Client: The target is a TnsA endonuclease N-terminal domain-containing protein from Neiella marina, possibly just one domain of it. Its sequence is: MPIAKPPVGSSSWIVERHRIYAPCVEQTLQAEGSIEHHALLFALMSPTTRYIKLHPHAVFIESRGNSYTTDMVRAFSKTAICCNEFKQSTDAEKPKNVAKYKQITSEFEEANTAFSVVTERQLNAICLYANAKILCRYFHQKPPSKNDKMMVLDIAKRHGPMFMLSLIRLAQRKKIQYASQIVWFLLAHQQLDADLAQVLTSRSRIWLNKESGDRYAF

My starting design is a 68-residue minibinder: RDKELKEIFKKSLEEIAKSDGNGSGHERMDLLMELYEKFQKSIKDPKEKRELFKIFKDFMKELLKKFN

Predicted complex (target, then binder):
Amino acid sequence: MPIAKPPVGSSSWIVERHRIYAPCVEQTLQAEGSIEHHALLFALMSPTTRYIKLHPHAVFIESRGNSYTTDMVRAFSKTAICCNEFKQSTDAEKPKNVAKYKQITSEFEEANTAFSVVTERQLNAICLYANAKILCRYFHQKPPSKNDKMMVLDIAKRHGPMFMLSLIRLAQRKKIQYASQIVWFLLAHQQLDADLAQVLTSRSRIWLNKESGDRYAF
Amino acid sequence: RDKELKEIFKKSLEEIAKSDGNGSGHERMDLLMELYEKFQKSIKDPKEKRELFKIFKDFMKELLKKFN
């Protein structure tokens, strides 16, 4: 008969906490929820991020008569600063929240500071959370040699879009060690591209990235 | 007095701008964040809080221009 009551599969109730070292600020940052962590992964893989701080400060919002603490501030150029609120899409669509964040946006813009509400839907449309977690791991790995990277990129250039497994196998035939890790590294650093809004597998199509923009921008 | 606090805040910002200590740009930015948080809690007049926020964000942009 039943054993001692097992822990309920209530992990959905536990706020997931993730620690990531941020070189741009020489600090370990800790995200408190999945949307915040998802956005943090993007910010730390983005070459444009110059400064980042979570829960930076409270701001009195005069039109609301109370204080508000933004979830994230980022600087991504010598003059561009963006503050973000992270919210589940269903909550972001509630009329009270729409009105609230409209007022907050207006007051931030009067102080020449961009503000936006970012949802899991918007982030997943850029790159699925599951993909971002894997990519971030490879992003921080020791860089492969310049020669090995260029050989993999040359294969991708010659063949056009191809299965990830096929690219790895061709690199292995050229005697490139750790070919899988190099392909993932290049994808994480935006030198290769794929449909990041779909779960990445060995059968995902991958190609040489020819776009100049930041794939992780949000 | 809220106006006096605002002037003290401005003077403190000038000290952050002059700092050539061990701090990198991000350390000066962190000091700015901490300073702002303390002053905005102490100021009571909503109009003065709003002016403080504008001063804070303008100075943040000035510090950012000095990042390597």

What is the site like?

Consultant: It spans strands, loops and helical segments. The binder's second helix lies along target V25, Y51 and H57. Its third runs from target F60 and E62 past A111 to I81, and its tail reaches target R50. All structures here are computed, and each change in binding reflects how a structure prediction model rates that variant's interface, with nothing measured.

Client: I'll call the best design so far the template, and make each set of mutations on it. What does R50F/L64V do?

Consultant: Predicted affinity falls sharply. Binder R50, on the third helix, forms salt bridges with target E62 and E110, whereas phenylalanine only rests against E110. Further along, the shorter V64 keeps target A75 and T79 but loses K78 and I81. This mutant cannot separate the two effects.

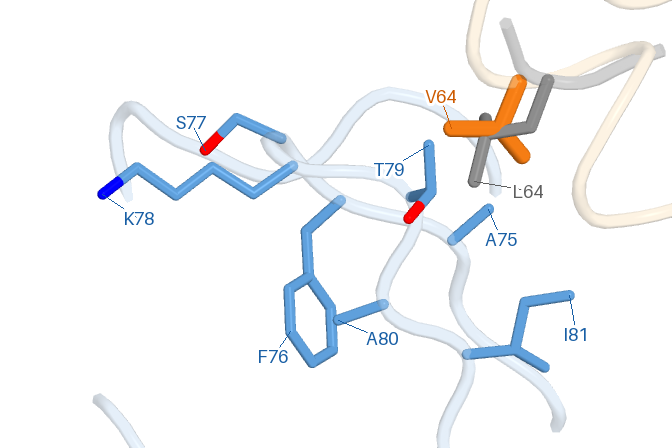
L64V near target A75, T79 and I81, with the old side chain gray, the new one orange and target residues blue. Dashes in these pictures mark polar contacts in a single prediction; the description keeps to bonds found in a majority of the models.

Client: And M33I/R50F?

Consultant: Predicted affinity is essentially unchanged. The salt bridges go again, but I33, on the second helix, keeps methionine's contacts with target Y51 and K53 and adds P56. Binder Y36 also gains a hydrogen bond to the backbone of target A58. These gains may offset a loss, or the salt bridges may matter little.

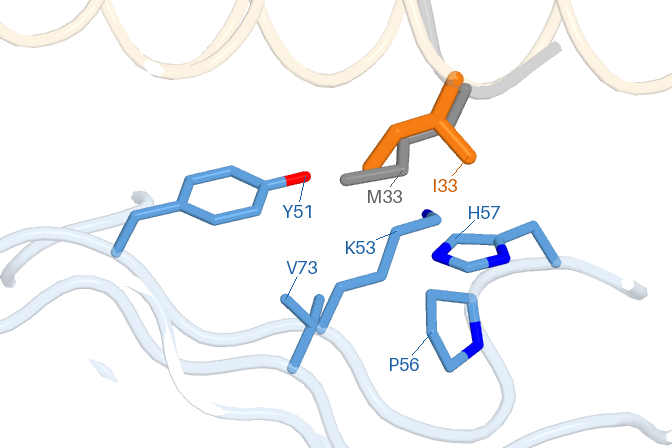
M33I beside target Y51, K53 and P56.

Client: What about A17V/R50F?

Consultant: The calculation disfavors it. Position 17, on the first helix, has no lasting target contact with either residue. F50 spreads over target F60, E62, S63, E110 and A111, while binder M33 loses target Y51 and binder Y36 loses target H57. Broader contact at one spot evidently need not improve the whole interface.

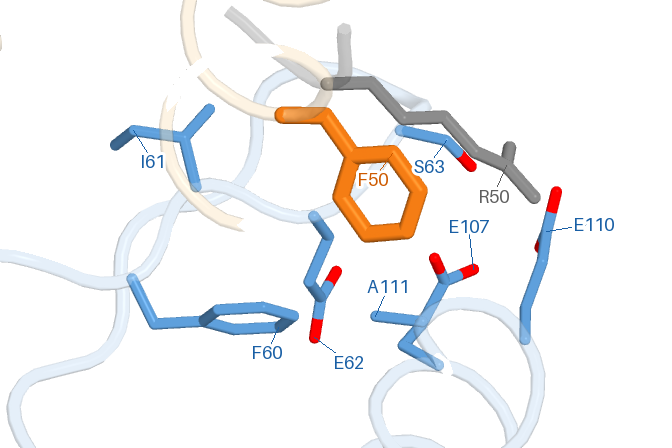
R50F among target F60, E62, E110 and A111.

Client: How does M33I/R50N fare?

Consultant: Predicted affinity rises, and this becomes the template. I33 again adds target P56, and N50 replaces the salt bridges with hydrogen bonds to target E62 and E107. Binder Y36 bonds to the target's A58 backbone, and binder F53 gains target H57. Only position 50 differs from M33I/R50F, so asparagine is preferred in this background, perhaps because its amide can donate hydrogen bonds to glutamates.

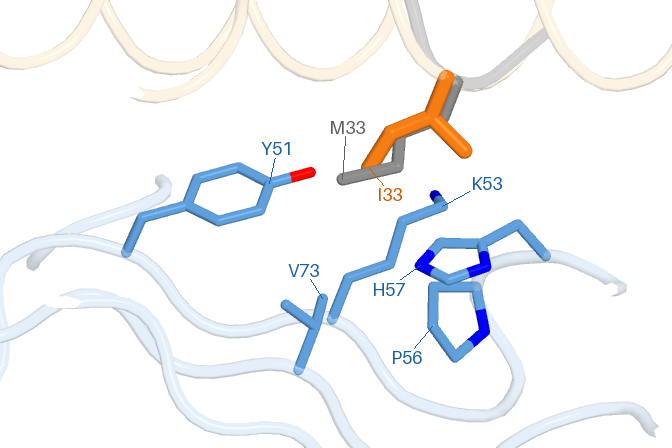
M33I with target Y51, K53, P56 and H57.

Client: What happens with F53M/M60W?

Consultant: It is strongly disfavored, and the model cannot place the binder reliably. In the template, binder F53 sits among target H57, V59, F108 and A111, and binder M60 lies against target I81. Losing the ring could loosen that largely hydrophobic cluster, or tryptophan could be too bulky.

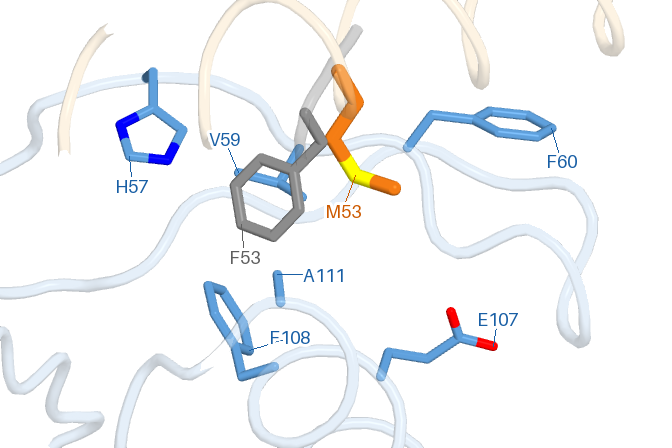
F53M near target H57, V59, F108 and A111.

Client: And M29R/K61M?

Consultant: Predicted affinity drops steeply, again without a trustworthy pose. Binder M29 had covered target Y51, while binder K61 touched target I81 and hydrogen-bonded to the backbone of N112. Arginine puts a charge into a nonpolar contact, and methionine's side chain cannot donate a hydrogen bond. Either might be responsible.

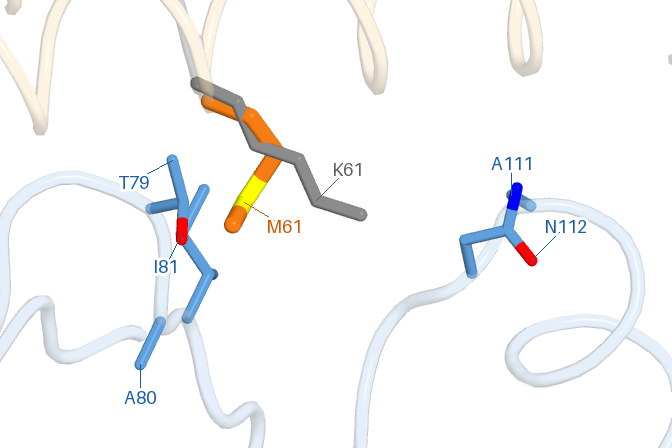
K61M, laid onto the earlier design's pose, near target I81 and N112.

Client: What does N50H/F56V/K57I give?

Consultant: The calculation has no real preference, so the template stays. H50 touches target E107 without asparagine's hydrogen bonds, and V56 no longer reaches target H57. I57 keeps target T113 but gives up lysine's bond to H57 and contact with A111. Binder I33 and E37 pick up target H57 and A58 respectively, which may compensate.

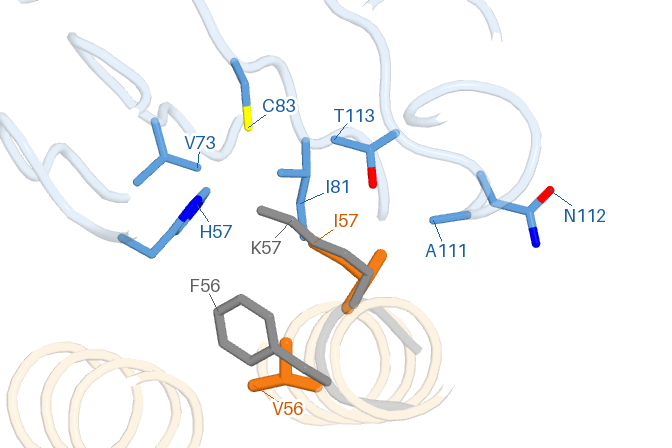
K57I and F56V near target H57, A111 and T113.

Client: How about D30M/I33V/N68Y?

Consultant: Predicted affinity falls, and the pose shifts. Binder D30 had hydrogen bonds to target Q27 and Y51 and a salt bridge to K53; methionine instead leans on V25 and E26. V33 retains only target Y51, and binder H26 loses target V25 and Y51. At the tail, Y68 makes fuller contact with target R50, apparently too little to cover the second helix's losses.

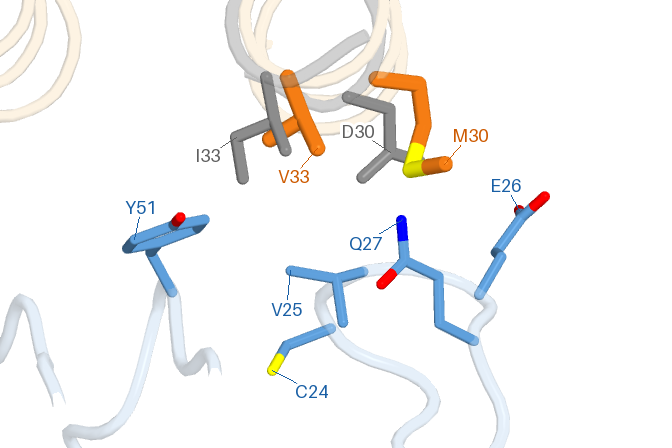
D30M and I33V near target V25, E26, Q27 and Y51, with the old binder laid onto the new pose.

Client: And K57R/F67R?

Consultant: This mutant is heavily disfavored. Binder R57 hydrogen-bonds to target H57 and T113, which looks useful. But binder R67, replacing a ring that lay against target R50, brings positive charges together despite bonding to that residue's backbone. Repulsion is a plausible cause, and binder N50 also loses its bond to target E107.

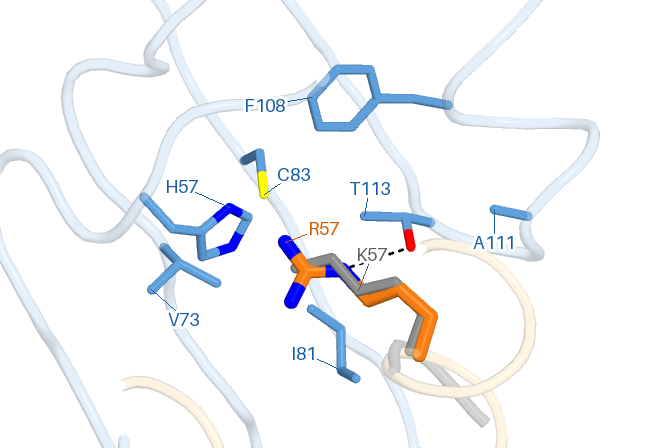
K57R among target H57, I81, A111 and T113.

Client: What about F56Y/K57I/L64V?

Consultant: The calculation favors it, so all three mutations join the template. Y56 keeps a ring against target H57 and adds a hydrogen bond, possibly replacing the one lost with binder K57. I57 rests on target T113, and V64 on A75 and T79. In the tail, F67 gains target Y51 and the N68 backbone bonds to target R50. No mutation earns the credit alone, but L64V, earlier part of a steep fall, is evidently acceptable here.

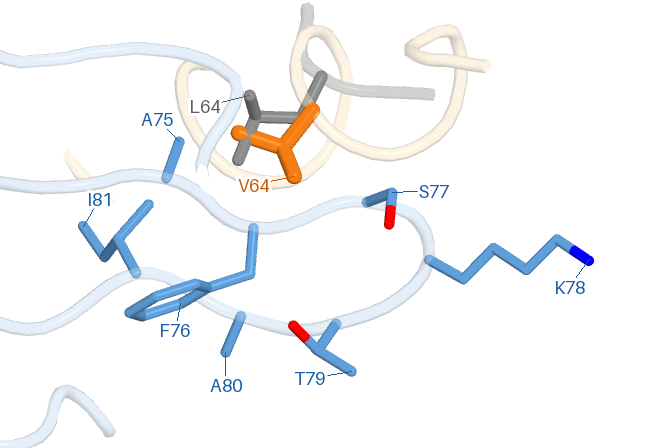
L64V beside target A75, T79 and I81.

Client: What does E15K/A17V/N50F do?

Consultant: Predicted affinity holds about level. Both first-helix positions remain without lasting target contact. F50 exchanges the hydrogen bonds to target E62 and E107 for packing against E110 and A111, so this template seems able to do without those bonds.

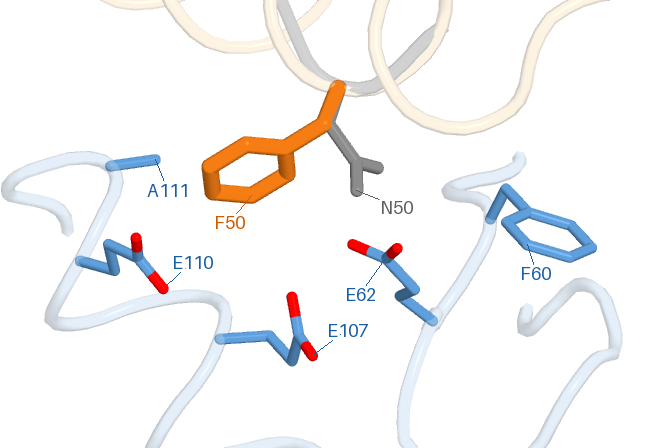
N50F near target E62, E107, E110 and A111.

Client: And Y36L/F53L/I57M?

Consultant: There is a large fall in predicted affinity. L36 still touches target H57 but cannot bond to the A58 backbone, and binder E37 loses its bond there too. L53 keeps only target V59, dropping H57, F108 and A111. M57 reaches target F108 and A111, yet apparently cannot make up for removing two aromatic side chains.

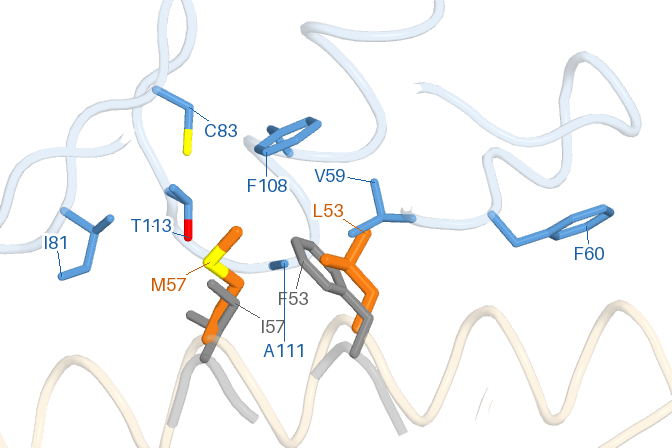
F53L and I57M near target V59, F108, A111 and T113.

Client: How does E37K/N50F come out?

Consultant: It is neither favored nor disfavored. Binder E37 had touched target H57 and bonded to the A58 backbone, whereas lysine only grazes H55 and P56. F50 again lies on target E110 and A111, and binder N68 loses its bond to target R50. The glutamate's contacts appear dispensable here.

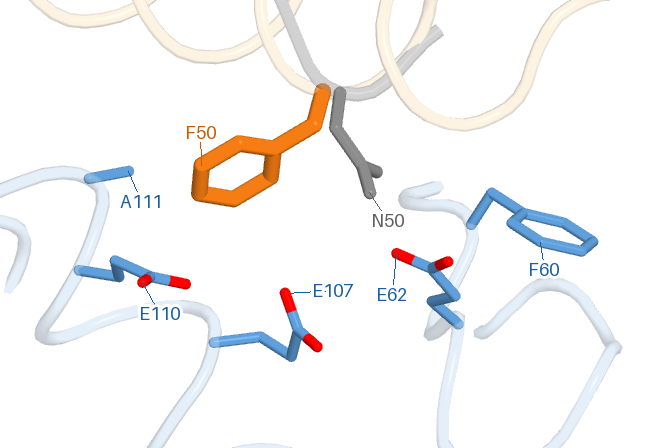
N50F with target F60, E62, E110 and A111.

Client: What about E48N/N50F?

Consultant: Predicted affinity barely moves. Position 48, on the third helix, makes no persistent target contact before or after. That leaves F50's familiar exchange of hydrogen bonds for packing on target E110 and A111, which again looks like an even trade.

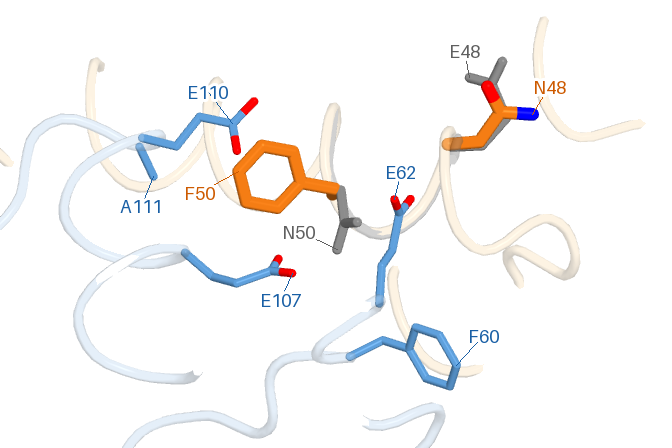
N50F and E48N, with target E62, E107, E110 and A111.

Client: And I57V/V64E?

Consultant: The calculation disfavors this pair. The smaller V57 only brushes target T113, where isoleucine made steady contact, and binder F53 loses target H57. E64 gains a salt bridge to target R50 and a bond to the T79 backbone, but sits against A75 and F76. Partly burying a charge may cost more than those bonds return, or the looser packing at 57 may be the problem.

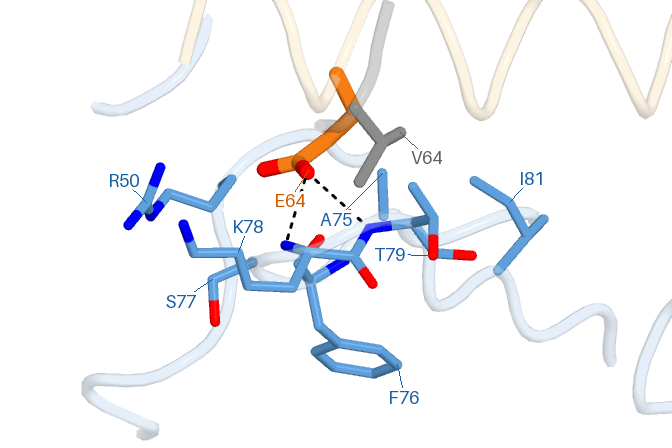
V64E near target R50, A75, F76 and T79.

Client: What happens with H26N/M29N/I57M?

Consultant: Predicted affinity declines. N26 keeps the bond to target V25's backbone but loses E26. N29 still meets target Y51, though with a smaller, polar side chain, and M57 adds target I81 to T113. In the tail, F67 loses target R50 and Y51, and N68 its backbone bond. Poorer coverage of target Y51 is one possible explanation.

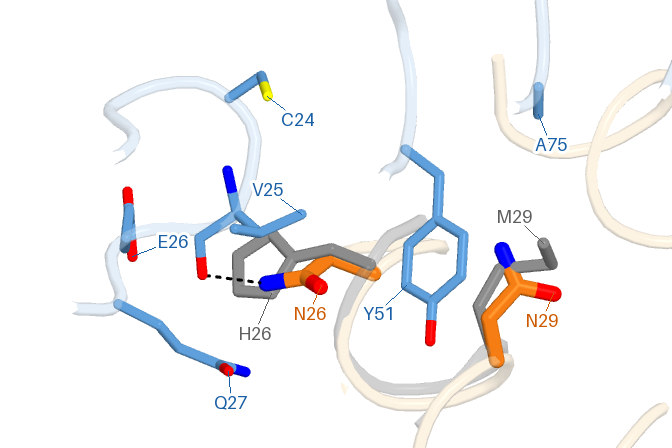
H26N and M29N beside target V25, E26 and Y51.

Client: How about D30Q/E37D/N50D?

Consultant: The calculation strongly disfavors it and finds no dependable binding pose. D50 would put a negative charge beside target E62 and E107, where asparagine made hydrogen bonds. Q30 may disturb the bonds to target Q27 and Y51, and the shorter D37 may miss target A58. Without a pose, these remain inferences.

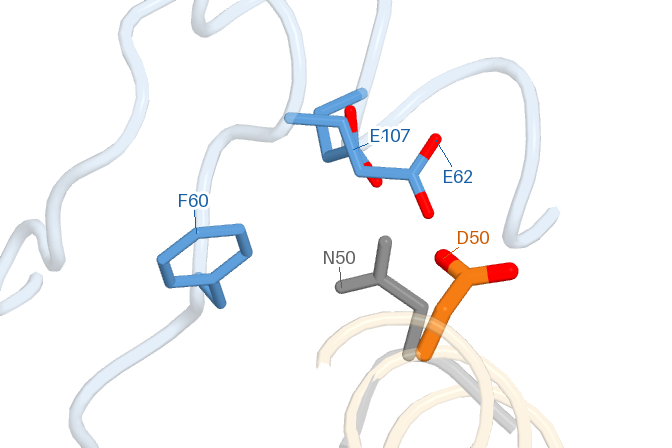
N50D, laid onto the earlier design's pose, near target F60, E62 and E107.

Client: And Y36F/N50H/V64L?

Consultant: Predicted affinity goes down. F36 keeps target H57 but lacks the hydroxyl that bonded to the A58 backbone, although binder Q40 now bonds there. H50 bonds to target E107 but loses E62, and L64 trades target T79 for I81. Binder F53 loses target H57, and the tail loses its Y51 contact and a bond to target R50. The cost cannot be assigned to one mutation.

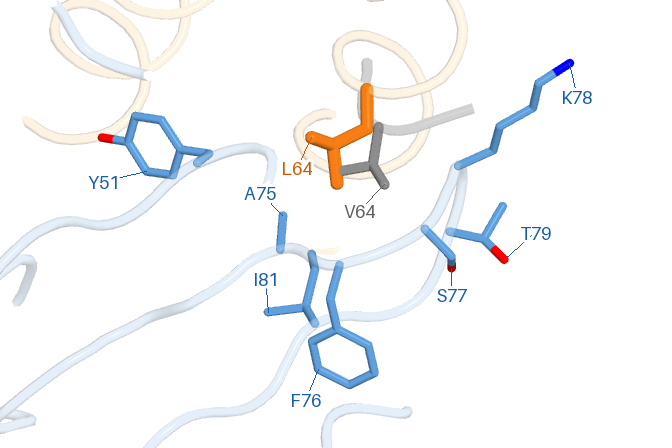
V64L among target A75, T79 and I81.

Client: Which design is best overall?

Consultant: The template carrying M33I/R50N/F56Y/K57I/L64V. Its predicted affinity is far above the starting design's, and its modelled interface is confident. Its sequence is: RDKELKEIFKKSLEEIAKSDGNGSGHERMDLLIELYEKFQKSIKDPKEKNELFKIYIDFMKELVKKFN

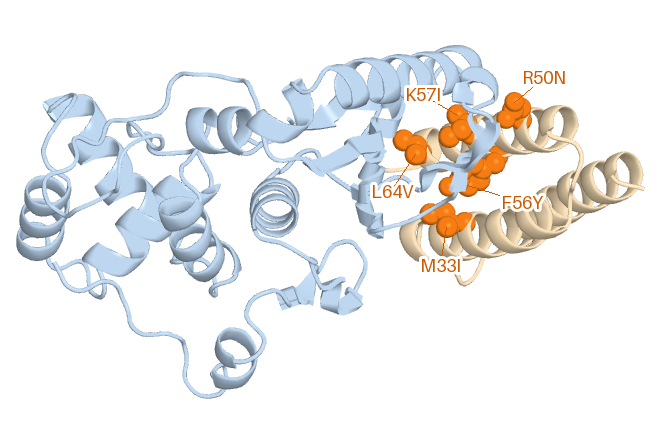
The whole final complex, with the target pale blue, the binder pale orange and side chains that differ from the start as orange spheres.

Client: So what does this target want from a binder?

Consultant: The predictions favor aromatic side chains around target H57, though no mutation was tested alone. Binder F53 also fills the patch at target V59, F108 and A111, while Y36 and Y56 use their hydroxyls to bond to the target's A58 backbone and H57 respectively. Around target Y51, they favor hydrophobic M29, I33 and F67, with H26 and D30 supplying hydrogen bonds to the target's V25 backbone, Q27 and Y51.

Along the third helix, the favored design uses moderate-sized hydrophobic residues: I57 on target T113, M60 on I81, and V64 on A75 and T79. Binder K61 adds a bond to the target's N112 backbone. Position 50 is more permissive: asparagine suits the target's glutamates, but phenylalanine does about as well in the final background. Positions 15 and 48 make no steady contact and appear tolerant, and lysine is accepted at 37.

The predictions argue against removing the ring at binder 53, the hydroxyl at 36 or the aspartate at 30. They also caution against tryptophan at 60, charges at 29 or 64, and like charges facing each other, such as an acid at binder 50 beside target E62 or arginine at binder 67 beside target R50.